Substitutions in a minibinder directed at the thioesterase YigI

The target is the medium/long-chain acyl-CoA thioesterase YigI from Pseudomonadota.

Target sequence: MTASLAHAVPAEPEPLSAARAGAIATSFSRQGLMRTFGAELARVQRGEVELAMPWSEDVTQQHGFFHGGVVGALADSACGYAALTLVGEDEAGLTAEYKINLLSPAQGERLVAVGRVLKPGRTLIVAQGDVYVEQQGRRKPVATMLMTLCVVKTLGHV

Starting minibinder, 66 residues: MKTKNELLAEKTKKELKEIRKNQPNAYIFVRTPKGKVFFFEPPKPGESVDESVERQMKEFKEFQKQ

Every structure and every effect on binding described here is predicted by computation, not measured.

The first mutant, Y27W, ranks about level with the starting design, which remains the current lead. On the binder's first strand, Y27 hydrogen-bonds to the backbone of target L16, S17 and A18, lies against L16, A18 and A21, and pairs through its main chain with target V44. Tryptophan keeps that pairing and the bond to L16, loses the bonds to S17 and A18, and covers S17, A18 and A21. Nearby, binder A26 loses its contacts, binder P24 reaches target E12, and binder F29 gains target R43 while ceding target A25 to binder F39. These gains and losses may roughly cancel.

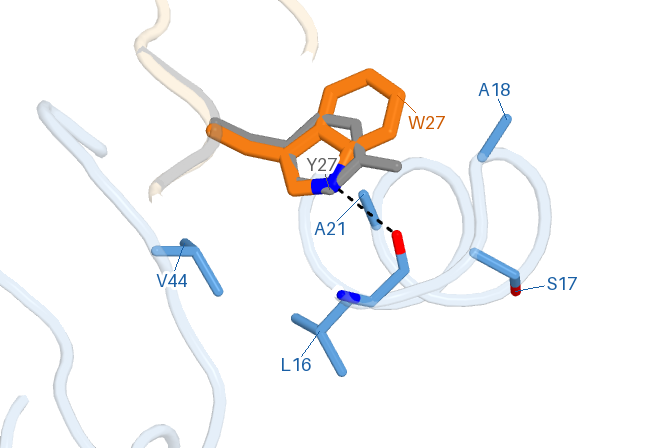
Y27W beside target L16, S17, A18, A21 and V44, with the old side chain in gray, the new one in orange and target residues in blue. Only one of the repeated predictions is pictured each time, with dashes for its possible hydrogen bonds; only those that persist from model to model count as bonds in the text.

F29M, on the same strand, is expected to be a weaker binder. The phenylalanine rests against target A25, L41, A42 and V44 and shares a backbone hydrogen bond with A42. The mutant cannot be placed reliably on the target, but a flexible methionine plausibly fills this nonpolar patch less well than a flat, rigid ring.

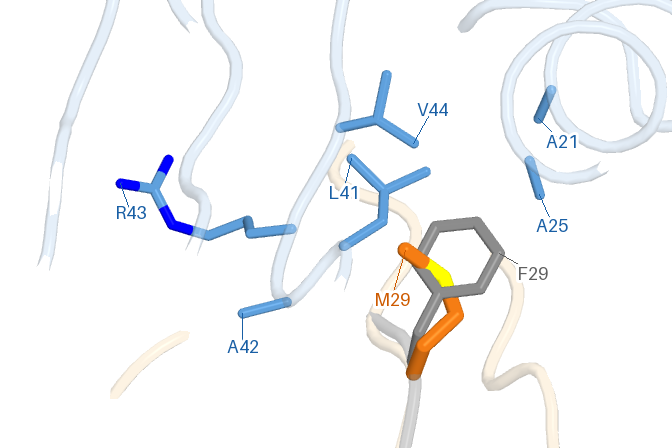
F29M among target A21, A25, L41, A42, R43 and V44.

With A26E, predicted affinity decreases sharply. The alanine, in the loop leading into the first strand, fits against target R43 and Q45. Although glutamate could in principle pair with the arginine, no dependable complex emerges, suggesting that the site has little room for bulk or charge.

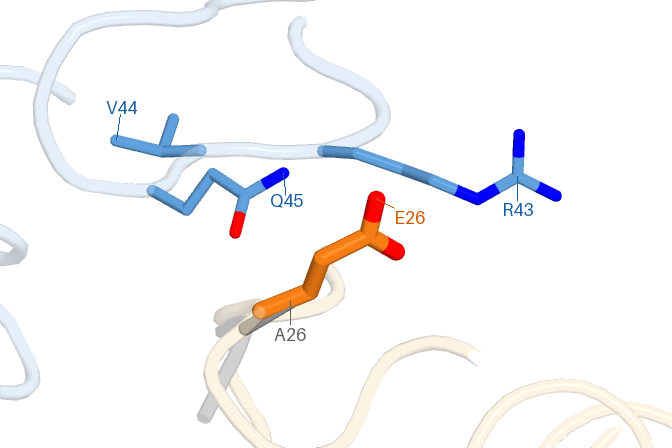
A26E next to target R43, V44 and Q45.

Y27H ranks far worse than the current lead, and its binding geometry is uncertain. Histidine is aromatic but smaller and more polar than tyrosine. It may be unable both to reach the backbone of target L16 to A18 and to cover target A21.

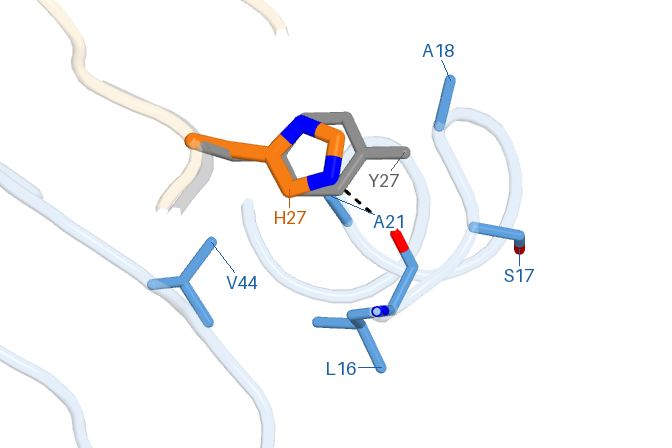
Y27H with target L16, S17, A18, A21 and V44.

I28L is predicted to be advantageous, and this mutant becomes the current lead. The residue lies between the two aromatics of the first strand, where isoleucine only grazes target A42 and R43, and leucine grazes A42 alone. These contacts do not explain the gain, which might arise within the binder's own fold.

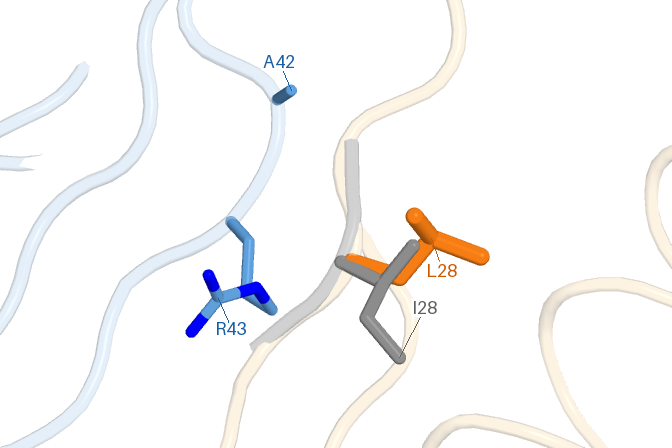
I28L near target A42 and R43.

At the same position, L28F is predicted to be tolerated without benefit, so leucine stays. Phenylalanine makes the same marginal contact with target A42, and its extra bulk appears to add nothing to the interface.

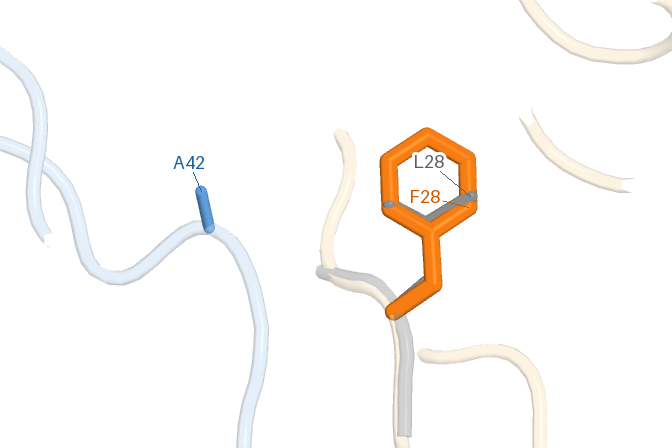
L28F alongside target A42.

N25V is predicted to be severely damaging. In the binder's loop, N25 hydrogen-bonds to the backbone of target P13 and leans on P15, whereas the mutant has no trustworthy placement. Valine is nonpolar and branched at the β-carbon, and either property could be unsuitable in this loop.

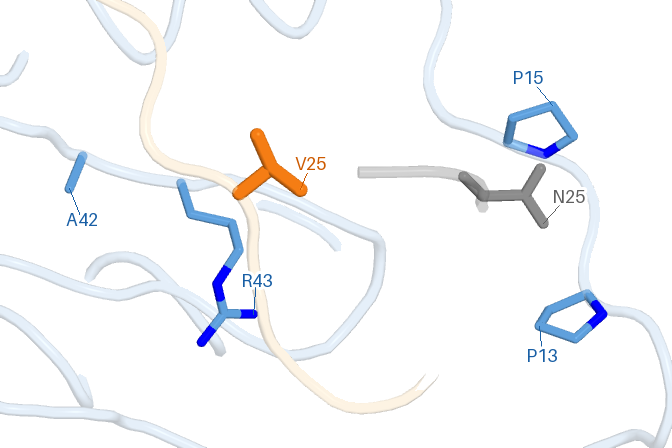
N25V, overlaid on the current lead's pose, with target P13, P15, A42 and R43.

The Y27I mutant is expected to be a much weaker binder, and how it would sit on the target is unresolved. Isolecine has neither a ring nor a side-chain donor for the backbone of target L16 to A18. Taken with tryptophan and histidine, it suggests that this position needs a large aromatic residue that can donate a hydrogen bond.

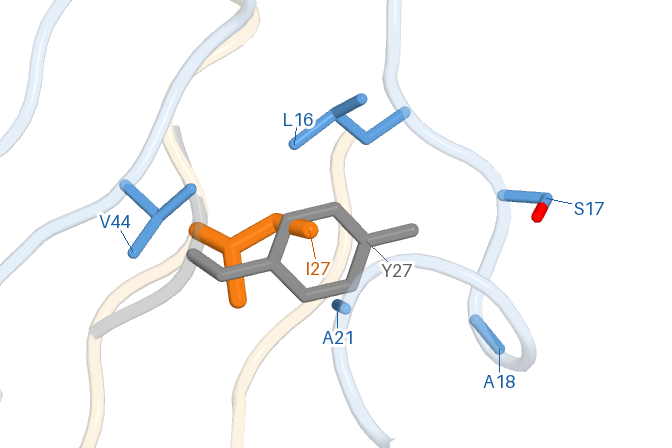
Y27I shown with target L16, S17, A18, A21 and V44.

A26D ranks far worse and yields no reliable model of the complex. Aspartate is shorter than glutamate, yet it too is a poor replacement for the methyl group beside target R43 and Q45. Since both acids add size as well as charge, the two effects cannot be separated.

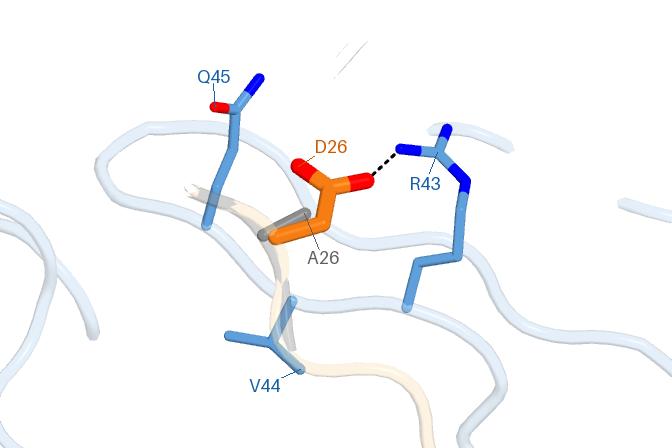
A26D beside target R43, V44 and Q45.

N25E leaves predicted affinity essentially unchanged and is not carried forward. Glutamate gives up the hydrogen bond to target P13 and only brushes P15, V44 and Q45, while binder Y27 gains packing against target S17. The bond to P13 therefore seems dispensable, and the penalty for valine more likely reflects its shape or nonpolar character.

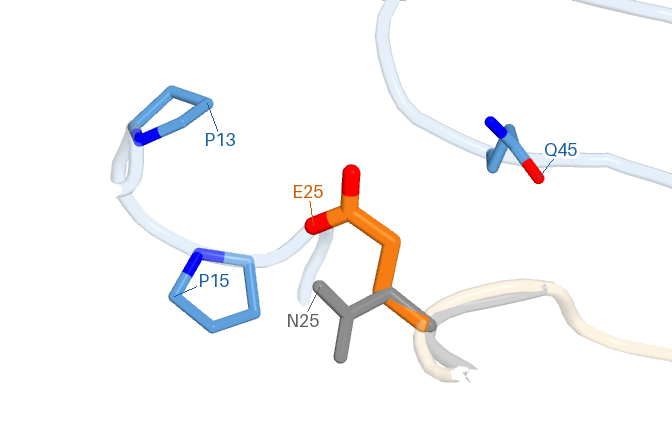
N25E near target P13, P15 and Q45.

Q23N, in the same loop, ranks about the same as the current lead, which keeps its glutamine. Q23 hydrogen-bonds to target R43 and lies against R43 and Q45. The shorter asparagine bonds and packs with Q45 alone, so one polar partner apparently stands in for another.

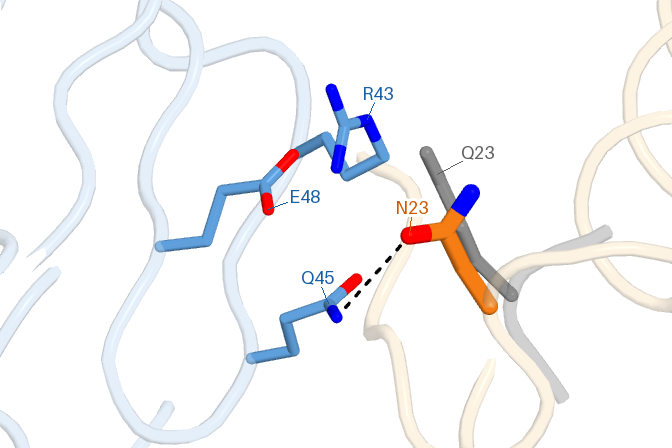
Q23N with target R43, Q45 and E48.

Predicted affinity increases with I19L, which joins I28L in the current lead. This residue belongs to the binder's first helix and meets target R43 whether it is isoleucine or leucine, while binder A26 loses its own contact with R43 in the mutant. The contacts offer no clear reason for the improvement, though leucine's greater preference for helices may contribute.

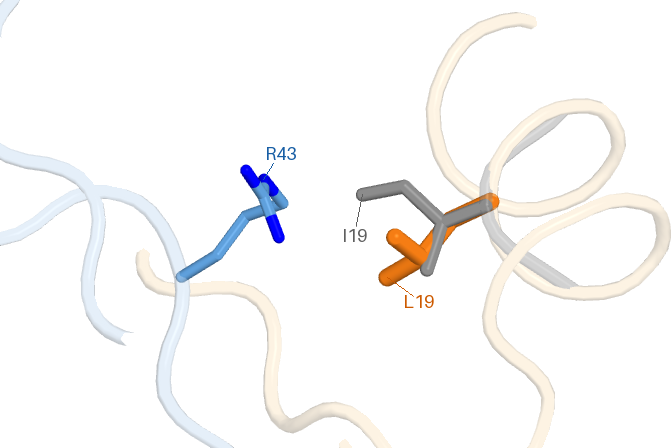
I19L next to target R43.

F29M, now made in the design carrying both leucines, is predicted to be highly damaging. The ring that covers target A25, L41, A42 and V44 is removed, and again no convincing bound arrangement is found. A loss in both backgrounds supports the inference that this patch prefers phenylalanine to a flexible chain.

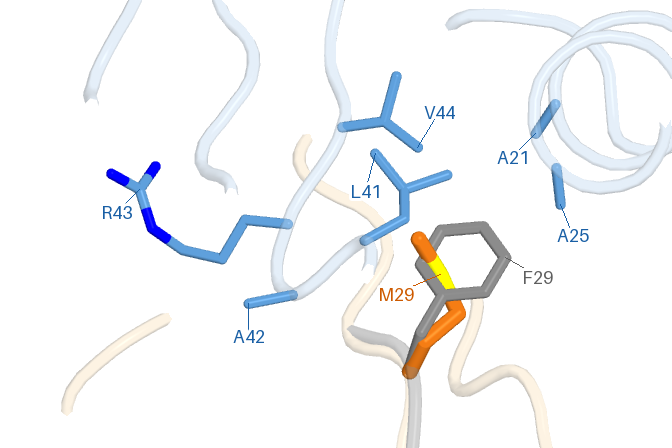
F29M in the I19L/I28L background, with target A21, A25, L41, A42, R43 and V44.

L28T brings a large decrease in predicted affinity. Where leucine only skims target A42 and R43, threonine forms a hydrogen bond to the backbone of A42. The binder shifts, however, and its F29 loses both its backbone bond and its packing with A42. The hydroxyl may compete with the strand pairing, or a small polar residue may support the fold less well than isoleucine, leucine or phenylalanine. A new hydrogen bond must be weighed against what it displaces.

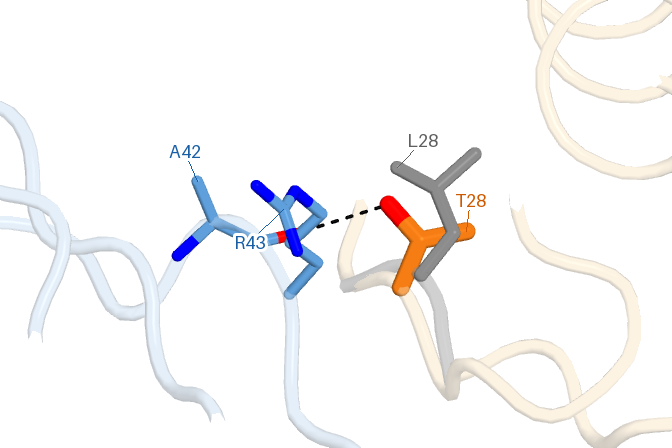
L28T beside target A42 and R43.

F29Y ranks worse than the current lead. Tyrosine preserves the packing against target A25, L41, A42 and V44 and the backbone bond with A42. It also adds a hydrogen bond to the backbone of target A21, and binder P24 comes to rest on target E12. The contacts alone do not account for the decline, but taking a hydroxyl out of water and into a nonpolar patch may cost more than its bond returns.

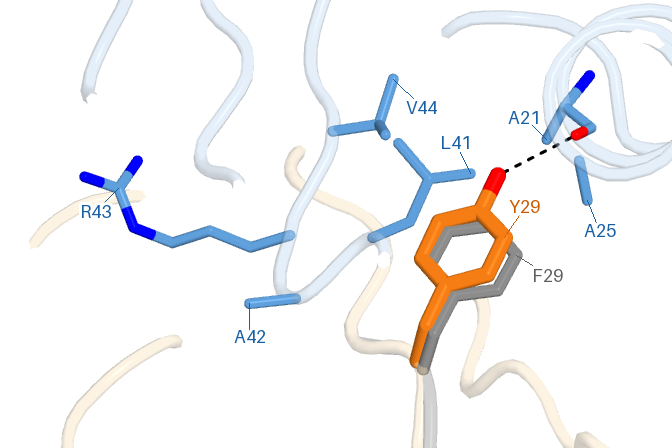
F29Y among target A21, A25, L41, A42, R43 and V44.

The F39M mutant is expected to be a much stronger binder and becomes the current lead. On the binder's second strand, F39 makes only glancing contact with target A18 and G22. Methionine settles against A18 and A21, the helical target residues that binder Y27 also covers. Its flexible chain probably follows this surface more closely than the ring can. The same exchange is unfavorable at binder position 29, so its value depends on the site.

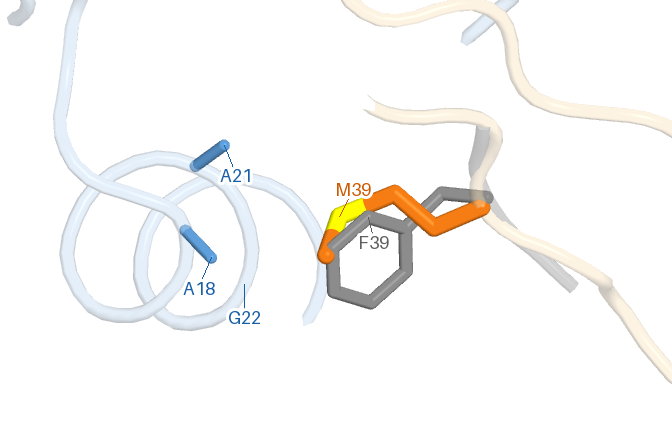
F39M with target A18, A21 and G22.

The best design overall is I19L/I28L/F39M, which ranks far better than the starting design and has a confidently predicted interface.

Final sequence: MKTKNELLAEKTKKELKELRKNQPNAYLFVRTPKGKVFMFEPPKPGESVDESVERQMKEFKEFQKQ

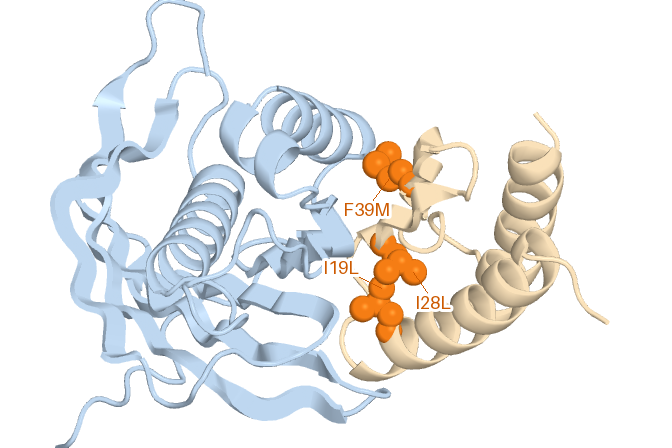
The whole final complex, with the target in pale blue, the binder in pale orange and the side chains of I19L/I28L/F39M as orange spheres.

For YigI, the predictions favor a binder strand that pairs with the backbone of target A42 and V44 and carries two aromatic side chains. Binder position 27 needs a large ring with a hydrogen-bond donor, tyrosine or tryptophan, directed at the backbone around target L16. Position 29 does best with phenylalanine against target A25, L41, A42 and V44, and methionine at binder position 39 extends the nonpolar contact over target A18 and A21. Leucine is favored over isoleucine at binder positions 19 and 28, with phenylalanine comparable at 28, possibly for reasons of folding.

Around this center, the predictions favor alanine at binder position 26 and allow some choice of polar residue, with glutamine or asparagine at 23 and asparagine or glutamate at 25. Binder R31 forms a salt bridge with target E40 in both the starting and final models, although no mutant tests its importance. The choices to avoid in the binder are valine at 25, acidic residues at 26, histidine or isoleucine at 27, threonine at 28, and methionine or tyrosine at 29.